# A minibinder against an actinomycete transposase family protein

The starting design was a 71-residue helical minibinder that rested its first and third helices against a transposase family protein from Actinomycetes. All structures and binding effects described here were computed, and none were measured.

Target sequence, possibly a single domain: MRRNESQAVAGELFGCSQSTVSRVTRRLRPLLRQATAEFAGEIRGQAKRSAVIVDGFLAPTGERTGVAGMFSGKRRQVGFNIQAVADLTGRLVDTGLPVPGARHDSKALAESGIADRWASHLRPGGPGMLADLGYLGTAAITGVRKPPGRQLTDVHRACNTAINRLRAAVERCISHLTSWKVLDTGWRGRLNDFPEVLRTVTGLEIYRTWG

Starting binder: MYREKLRKIVKEFEESGGKLSPELYEKLKKRVEEFEKDVREDPNFNPAALNLGRILMFILQVYFEENEEEK

Structure prediction before any mutation:
């Protein structure tokens, strides 16, 4: 399979409507789908040599009668919590399975499968997974929370500054992901179909930025 | 107490602007390792202090690697 075909498809679909991406996802030729998945796996393998950044965003779905847990109080929308992993330059390397939007990032890290897939980065001695304070209680590397009514020490402030500079790159990754209209404007398709759409968009985004 | 050891590490890191030479990186890495050893051997074990050592080791490593890639 030629990588140029996958990169061309990624370029054409970037910014397309949700209906266009959904239609292409369903009609994507099996060999092209396989090639994008294989490339994404190669990039994930390369990225495991270095530290990574994880963050979550909401992929809106709109109200869904009879489906519990989809409202995110933090993001004030109904949808899926998507855990995204980027390298230190802000390029996408992975996404997890969609998790109901009410789940905190600290729980979603495990429930999305990201914690298992990146276990080497969540263990002592590993390259490290950097995250914001919403991931406190996980093994990700976060800054230090300011105690109520007190200032951070000079050491804690310096650590937070250094960490926040590194984390800034993940905002670029999230911005690129949420520029896909299927992830931004409200998924109107069947909820059971979304994981495949997310997997396809993830592979295409990786081709777009790494390819 | 650990506070002064950590302040010295952070001060040198900040004075470098986060641009760690191999010599400075090894020096600061060794100091963080000594701090972590002191924390583990302290009869009044402090998990928050050990976590801070972990954070510092991560920071030093990533900033060093970043600087080496720029050369």
């Amino acid at each position: 399979m030629r990588r140029n075909e996958s990169q061309a498809v990624a370029g054409e679909l970037f910014g397309c409507s949700q209906s266009t991406v959904s239609r292409v996802t369903r009609r994507l030729r099996p060999l092209l789908r396989q090639a994008t998945a294989e490339f994404a796996g190669e990039i994930r393998g390369q990225a495991k040599r270095s530290a990574v950044i994880v963050d979550g965003f909401l992929a809106p779905t709109g109200e869904r009668t009879g489906v519990a847990g989809m409202f995110s109080g933090k993001r004030r929308q109904v949808g899926f919590n998507i855990q995204a992993v980027a390298d230190l330059t802000g390029r996408l390397v992975d996404t997890g399975l969609p998790v109901p939007g009410a789940r905190h990032d600290s729980k979603a890290l495990a429930e999305s499968g990201i914690a298992d897939r990146w276990a080497s980065h969540l263990r002592p001695g590993g390259p490290g997974m950097l995250a914001d304070l919403g991931y406190l209680g996980t093994a990700a590397i976060t800054g230090v929370r300011k105690p109520p009514g007190r200032q951070l020490t000079d050491v804690h402030r310096a650590c937070n500054t250094a960490i926040n500079r590194l984390r800034a790159a993940v905002e670029r990754c999230i911005s690129h992901l949420t520029s896909w209209k299927v992830l931004d404007t409200g998924w109107r398709g069947r909820l059971n179909d979304f994981p495949e759409v997310l997997r396809t968009v993830t592979g295409l985004e990786i081709y777009r930025t790494w390819g | 107490m650990y506070r002064e050891k950590l302040r010295k590490i952070v001060k040198e890191f900040e004075e470098s602007g986060g641009k760690l030479s191999p010599e400075l990186y090894e020096k600061l890495k060794k100091r963080v390792e000594e701090f972590e050893k002191d924390v583990r051997e302290d009869p009044n074990f402090n998990p928050a202090a050990l976590n801070l050592g972990r954070i510092l080791m991560f920071i030093l490593q990533v900033y060093f690697e970043e600087n080496e890639e720029e050369k």

On binder helix 1, L6, V10 and F13 lay along the target helix bearing V155, A158 and A162. From binder helix 3, L52, I55, L56, I59, V62 and Y63 followed the same target helix through C159 to L166, and E66 formed a salt bridge with target R165. Binder F58 sat among target A51, G128, L130 and I141, while binder R54 hydrogen-bonded to the backbone of target A139.

Each trial changed binder residues in the current lead, meaning the best design up to that point.

## Helix 3 and the surface beneath it

In trial 1, I55->D + I59->V was expected to weaken the complex greatly, so the starting design stayed. Binder I55 had rested on target C159, which aspartate only grazed. Valine at 59 kept target A162 but lost C159 and I163, and the polar links from binder R54 and E66 disappeared. Placing a charge on a nonpolar surface while shortening a neighbor probably hurt, though the effects were not separated.

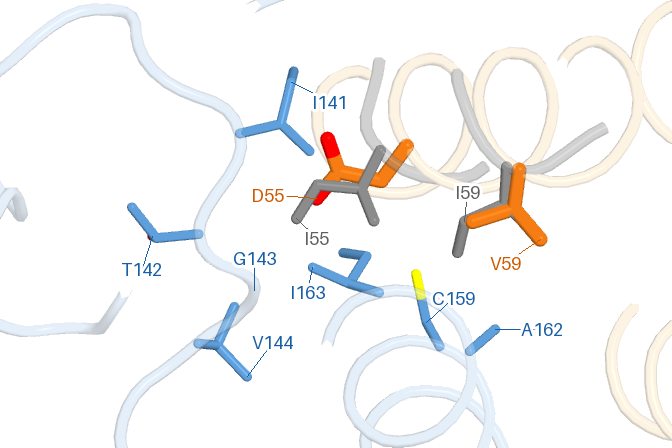
I55->D + I59->V near target I141, C159, A162 and I163, with old side chains gray, new ones orange and target residues blue. These views use one predicted model apiece and draw its polar contacts as dashes; a bond that most other predictions lack is treated as absent in the text.

In simulations for trial 2, the E66->L variant was predicted to bind more favorably and became the current lead. Leucine gave up the salt bridge with target R165 and settled against target L88, while binder Y63 also lost its hydrogen bond to R165. Salt bridges compete with water, so covering a nonpolar side chain may have been worth more.

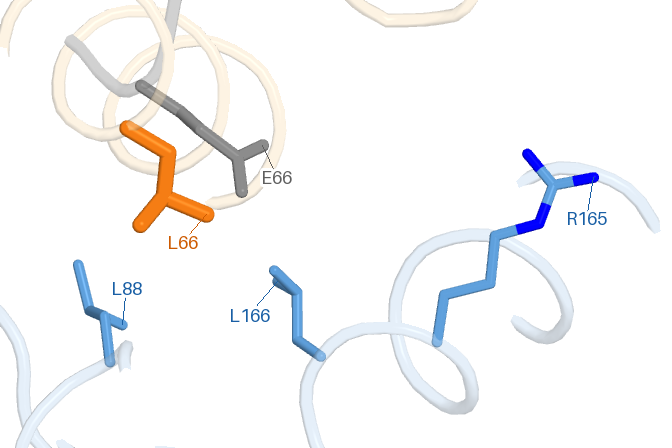
E66->L beside target L88, R165 and L166.

Trial 3 compared M57->R + Q61->R with the current lead. Its predicted binding was better, and both changes were carried forward. Binder Q61 had only brushed target P127, whereas arginine lay against it and hydrogen-bonded to its backbone. Position 57 had no lasting target contact in either form, making R61 the likelier contributor, although it was not tested alone.

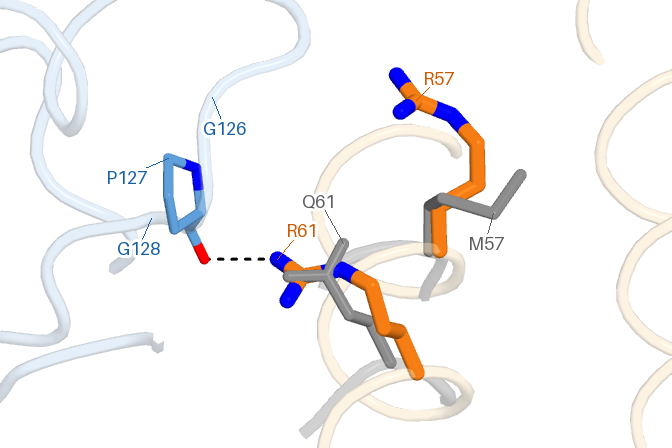
M57->R + Q61->R with target G126, P127 and G128.

## Along the target helix, from D154 to R165

With L6->M, trial 4 was predicted to roughly match the current lead, and leucine stayed. Both side chains rested on target V155, suggesting that either flexible nonpolar residue could cover it.

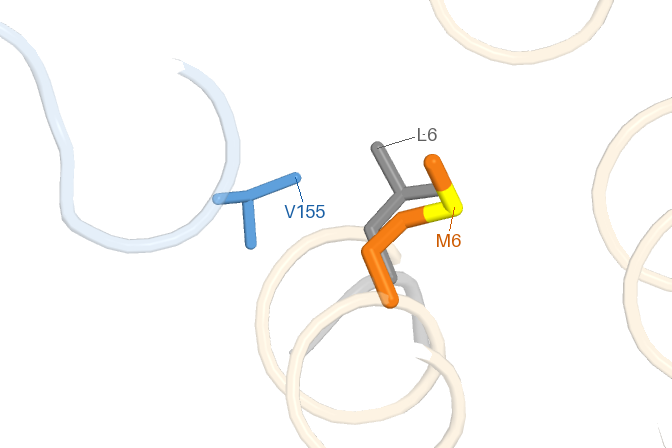
L6->M next to target V155.

In trial 5, I55->A was expected to weaken the complex and was dropped. Alanine lost the contact with target C159 and scarcely reached target I141. No charge was introduced this time, so the missing nonpolar bulk was the likely cause.

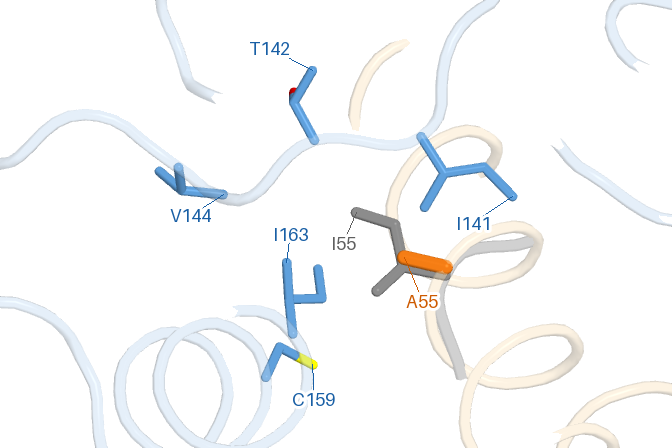
I55->A among target I141, C159 and I163.

In simulations for trial 6, the G18->M variant was predicted to bind about as favorably as the current lead and was not kept. Methionine reached target R165 from a binder loop where glycine had made no regular contact, but binder F13 came away from target A162. The gain and loss may have cancelled.

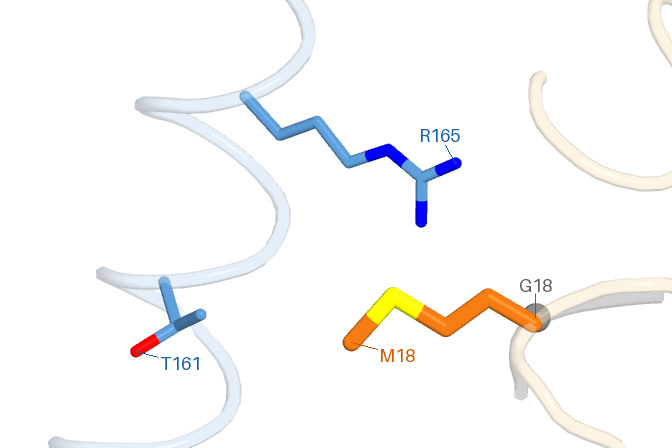
G18->M near target T161 and R165.

Trial 7 weighed R7->L against the current lead. Its computed binding was about equivalent, and arginine stayed. Binder R7 had skimmed target D154 and V155, and leucine sat more firmly on V155 without apparent benefit.

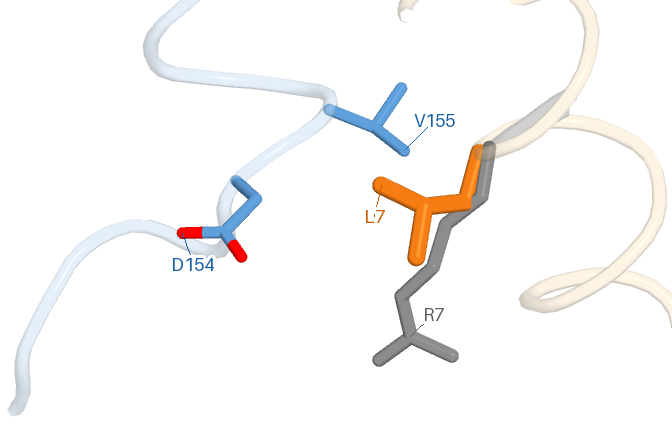
R7->L beside target D154 and V155.

Trial 8, V10->Y, left the current lead the far better predicted binder. Valine had touched target V155 and A158, but tyrosine kept only A158. Binder F13 and L56 also lost target A162 and C159, respectively. The large ring probably disturbed the fit between the helices, and a new hydrogen bond from binder R61 to the backbone of target G126 did not compensate.

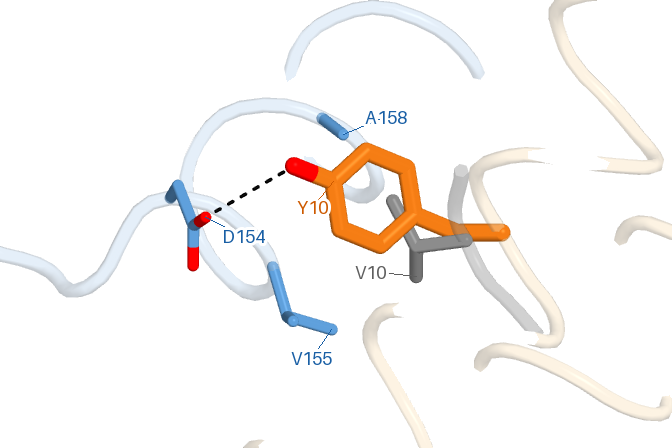
V10->Y with target D154, V155 and A158.

## Helix 3 and the neighboring target loops

In trial 9, R54->E + F58->L + R61->E + Y63->A was expected to weaken the complex severely and was discarded. The old arginines and tyrosine had hydrogen-bonded to the target backbone at A139, P127 and A162, and binder F58 had nestled by target L130 and I141. The variant could not be placed reliably, so its contacts were unknown and no single change could be blamed.

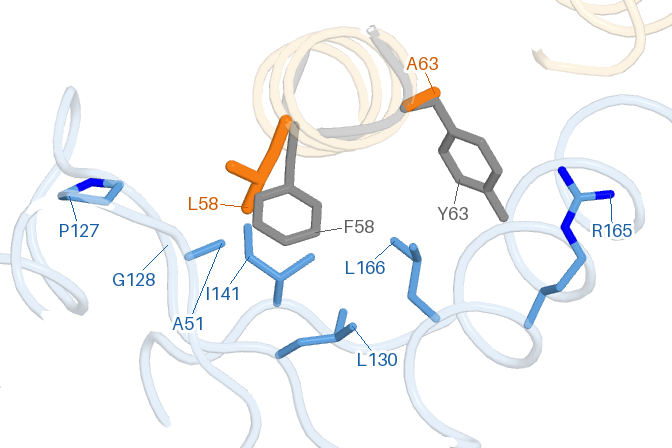
F58->L + Y63->A near target A51, L130, I141 and L166, with the variant laid onto the earlier design's pose.

In simulations for trial 10, D38->E + L52->A + I59->L + V62->A was predicted to bind more favorably, and all of these changes entered the current lead. Position 38, on helix 2, stayed clear of the target. Alanine at 52 gave up target V155 and H156, leucine at 59 kept target C159, A162 and I163, and alanine at 62 kept target L88 but lost L166.

Meanwhile, binder E65 came against target S50 and hydrogen-bonded to the backbone of target A51, while binder R61 lost its bond to target P127. Smaller side chains may have let helix 3 settle differently, but the contacts did not reveal which change helped.

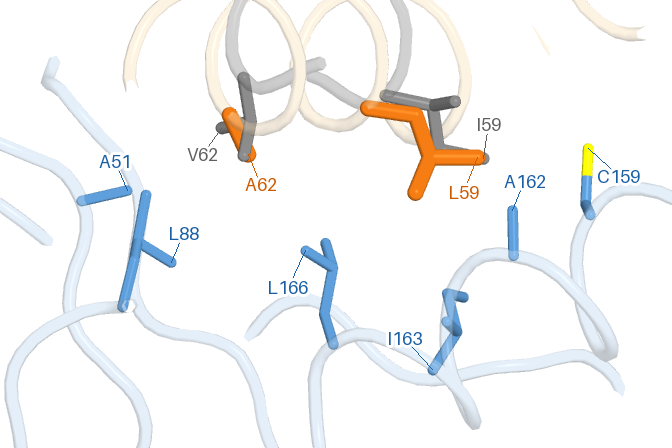
I59->L + V62->A with target L88, C159, A162, I163 and L166.

Trial 11 set N51->Q + L60->V against the current lead. Predicted binding was about the same, and neither change was kept. Glutamine made glancing contact with target G143, V144 and H156, which asparagine had not engaged. Position 60 remained off the interface.

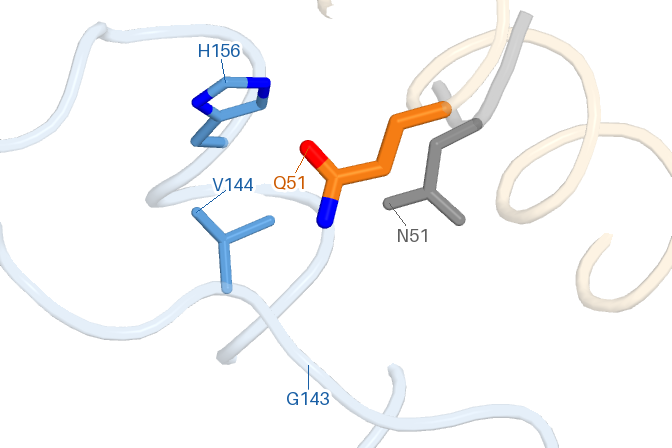
N51->Q near target G143, V144 and H156.

With N51->Q alone, trial 12 was also predicted to roughly match the current lead, which stayed. Glutamine again just brushed target G143 and V144. Together, these trials suggested that neither conservative change mattered much.

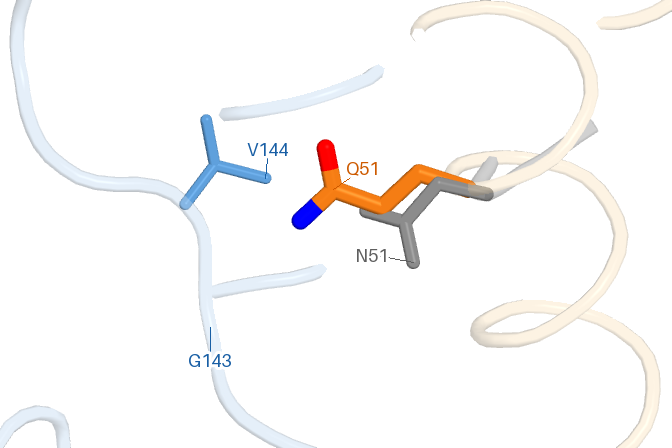
N51->Q beside target G143 and V144.

In trial 13, R54->I + E65->Q was expected to weaken the complex greatly and was rejected. Glutamine preserved the contacts with target S50 and A51, and binder E69 gained a hydrogen bond to S50. Isoleucine, whose side chain cannot donate a hydrogen bond, lost the link to target A139 and most of the contact with I141. That pointed to position 54, although removing the charge at 65 could also have mattered.

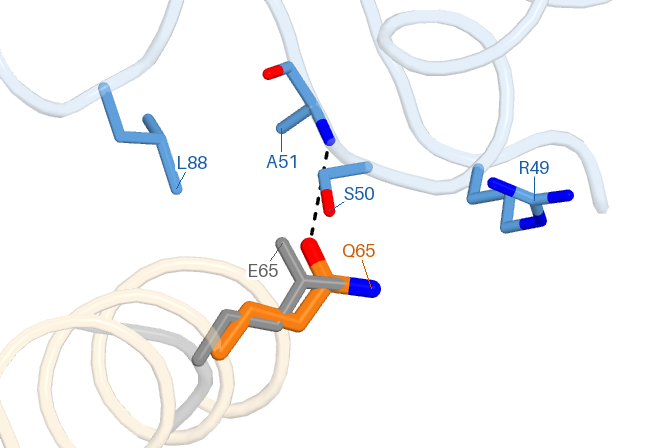
E65->Q with target R49, S50, A51 and L88.

## Around target C159

Trial 14 repeated I55->A in the newer lead. In simulations, the variant was predicted to bind far less favorably, and isoleucine stayed. Contact with target C159 again gave way to a faint touch on I141, although binder E14 now reached target A158. Two setbacks in different backgrounds supported a need for bulk at 55.

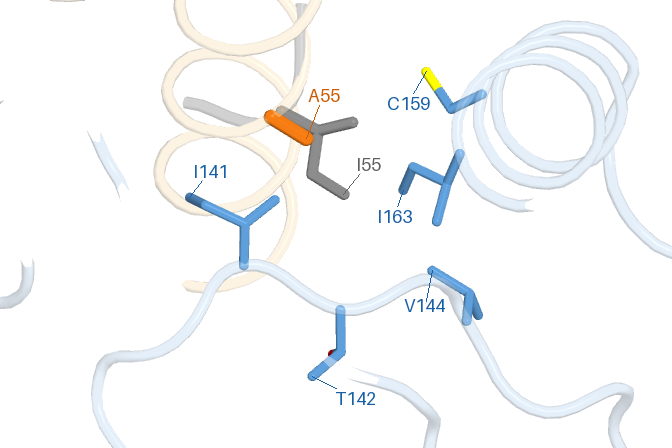
I55->A with target I141, V144, C159 and I163.

Trial 15 compared V10->F + L56->Y with the current lead. Its computed binding was worse, and it was set aside. Position 10 traded target V155 for A158 and C159, while position 56 stayed on C159. Binder R7 gained target V155 but lost a salt bridge with D154, and binder L6 and L59 lost target V155 and C159, respectively. The rings plausibly crowded their neighbors.

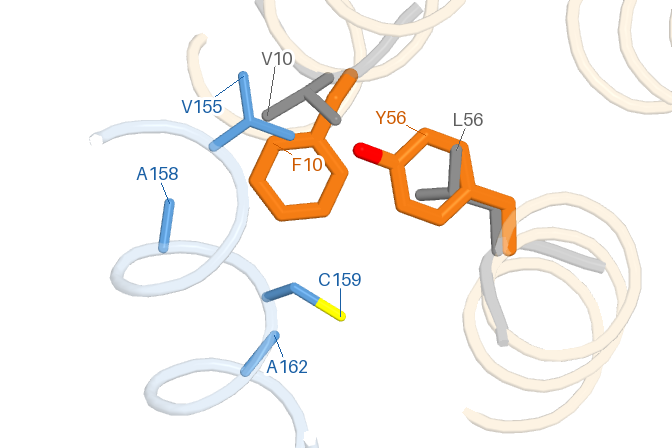
V10->F + L56->Y along target V155, A158, C159 and A162.

Trial 16, L59->Y + E65->Y, left the current lead much the stronger predicted binder. Binder L59 had fitted against target C159, A162 and I163, and binder E65 against target S50 and A51. No dependable arrangement emerged for the variant, so crowding by either tyrosine remained only a guess.

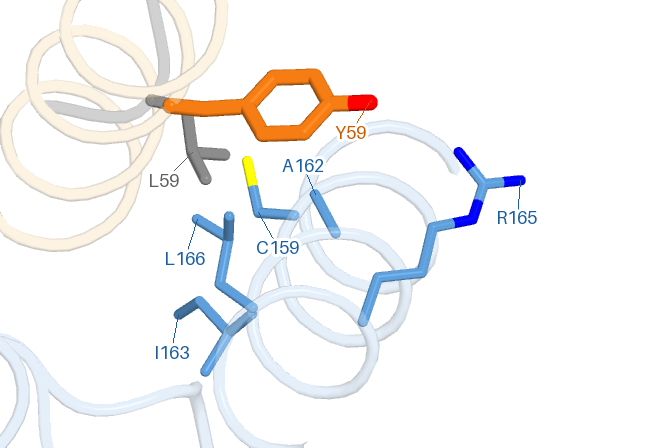
L59->Y among target C159, A162, I163 and L166.

## The ends of the interface and its center

In trial 17, R3->H + L6->F + R61->F + A62->M was expected to weaken the complex sharply and was not kept. Binder R3 and L6 had touched target T153 and V155. Binder R61 had lain on target P127 while bonding to the backbone of target R49, and binder A62 had met target L88. The variant's position on the target was too uncertain for contacts to explain the result.

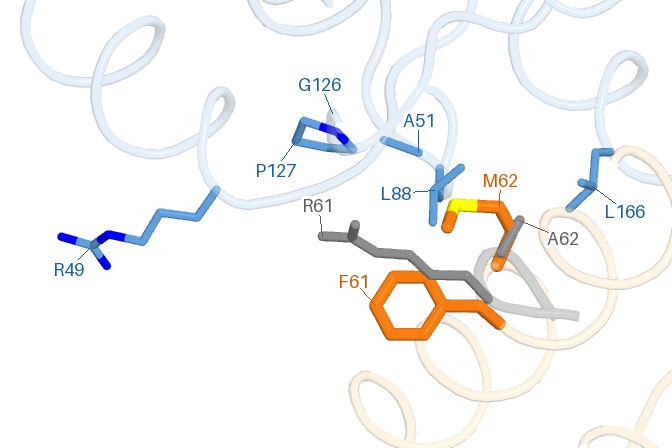
R61->F + A62->M near target R49, A51, L88 and P127.

In simulations for trial 18, I55->A + E69->R was predicted to bind far less favorably, and the current lead stood. Binder E69 had hardly reached target T89, whereas arginine rested on it and formed a salt bridge with target D87, though close to the like charge of target R91. Alanine once more lost target C159. Its earlier results made I55->A the likely cause, leaving the effect of the arginine unknown.

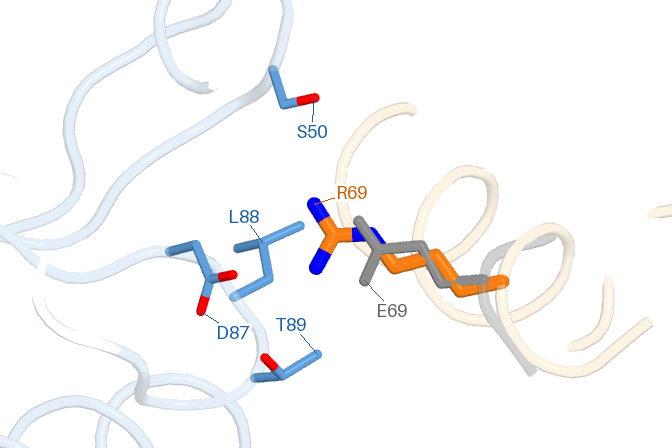
E69->R with target S50, D87, L88 and T89.

## The whole interface

The best design came from trial 10 and was predicted to bind far better than the start, with a confidently modelled interface. It carried D38->E + L52->A + M57->R + I59->L + Q61->R + V62->A + E66->L.

Final binder: MYREKLRKIVKEFEESGGKLSPELYEKLKKRVEEFEKEVREDPNFNPAALNAGRILRFLLRAYFELNEEEK

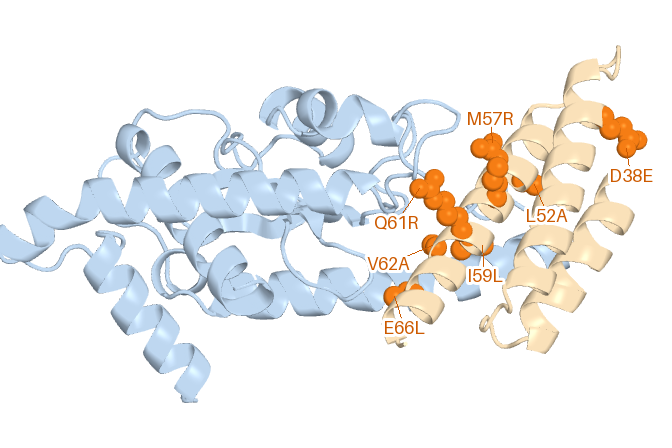
The final complex, with the target pale blue, the binder pale orange and side chains that differ from the start as orange spheres.

The predictions favored a closely fitted nonpolar face along the target helix from V155 to L166. Binder I55 on target C159 had the clearest support, flanked by L56 and by leucine or isoleucine at 59. Helix 1 suited a compact valine at 10 and leucine or methionine at 6. Binder F13, F58 and Y63 supplied aromatic contacts, although none was tested alone. Near target L88, leucine at 66 was preferred to a salt-bridging glutamate, and alanine at 62 was accommodated.

Around that face, the favored design had long polar residues at binder positions 54, 61 and 65, with two arginines and a glutamate hydrogen-bonding to the backbone of target loops. Their support came only from combined changes. Extra contacts from binder positions 7, 18 and 51 brought no clear gain. The predictions argued against shrinking I55 or placing an aromatic ring at 10 and, less directly, against a charge at 55, a ring at 59 or the loss of arginine at 54.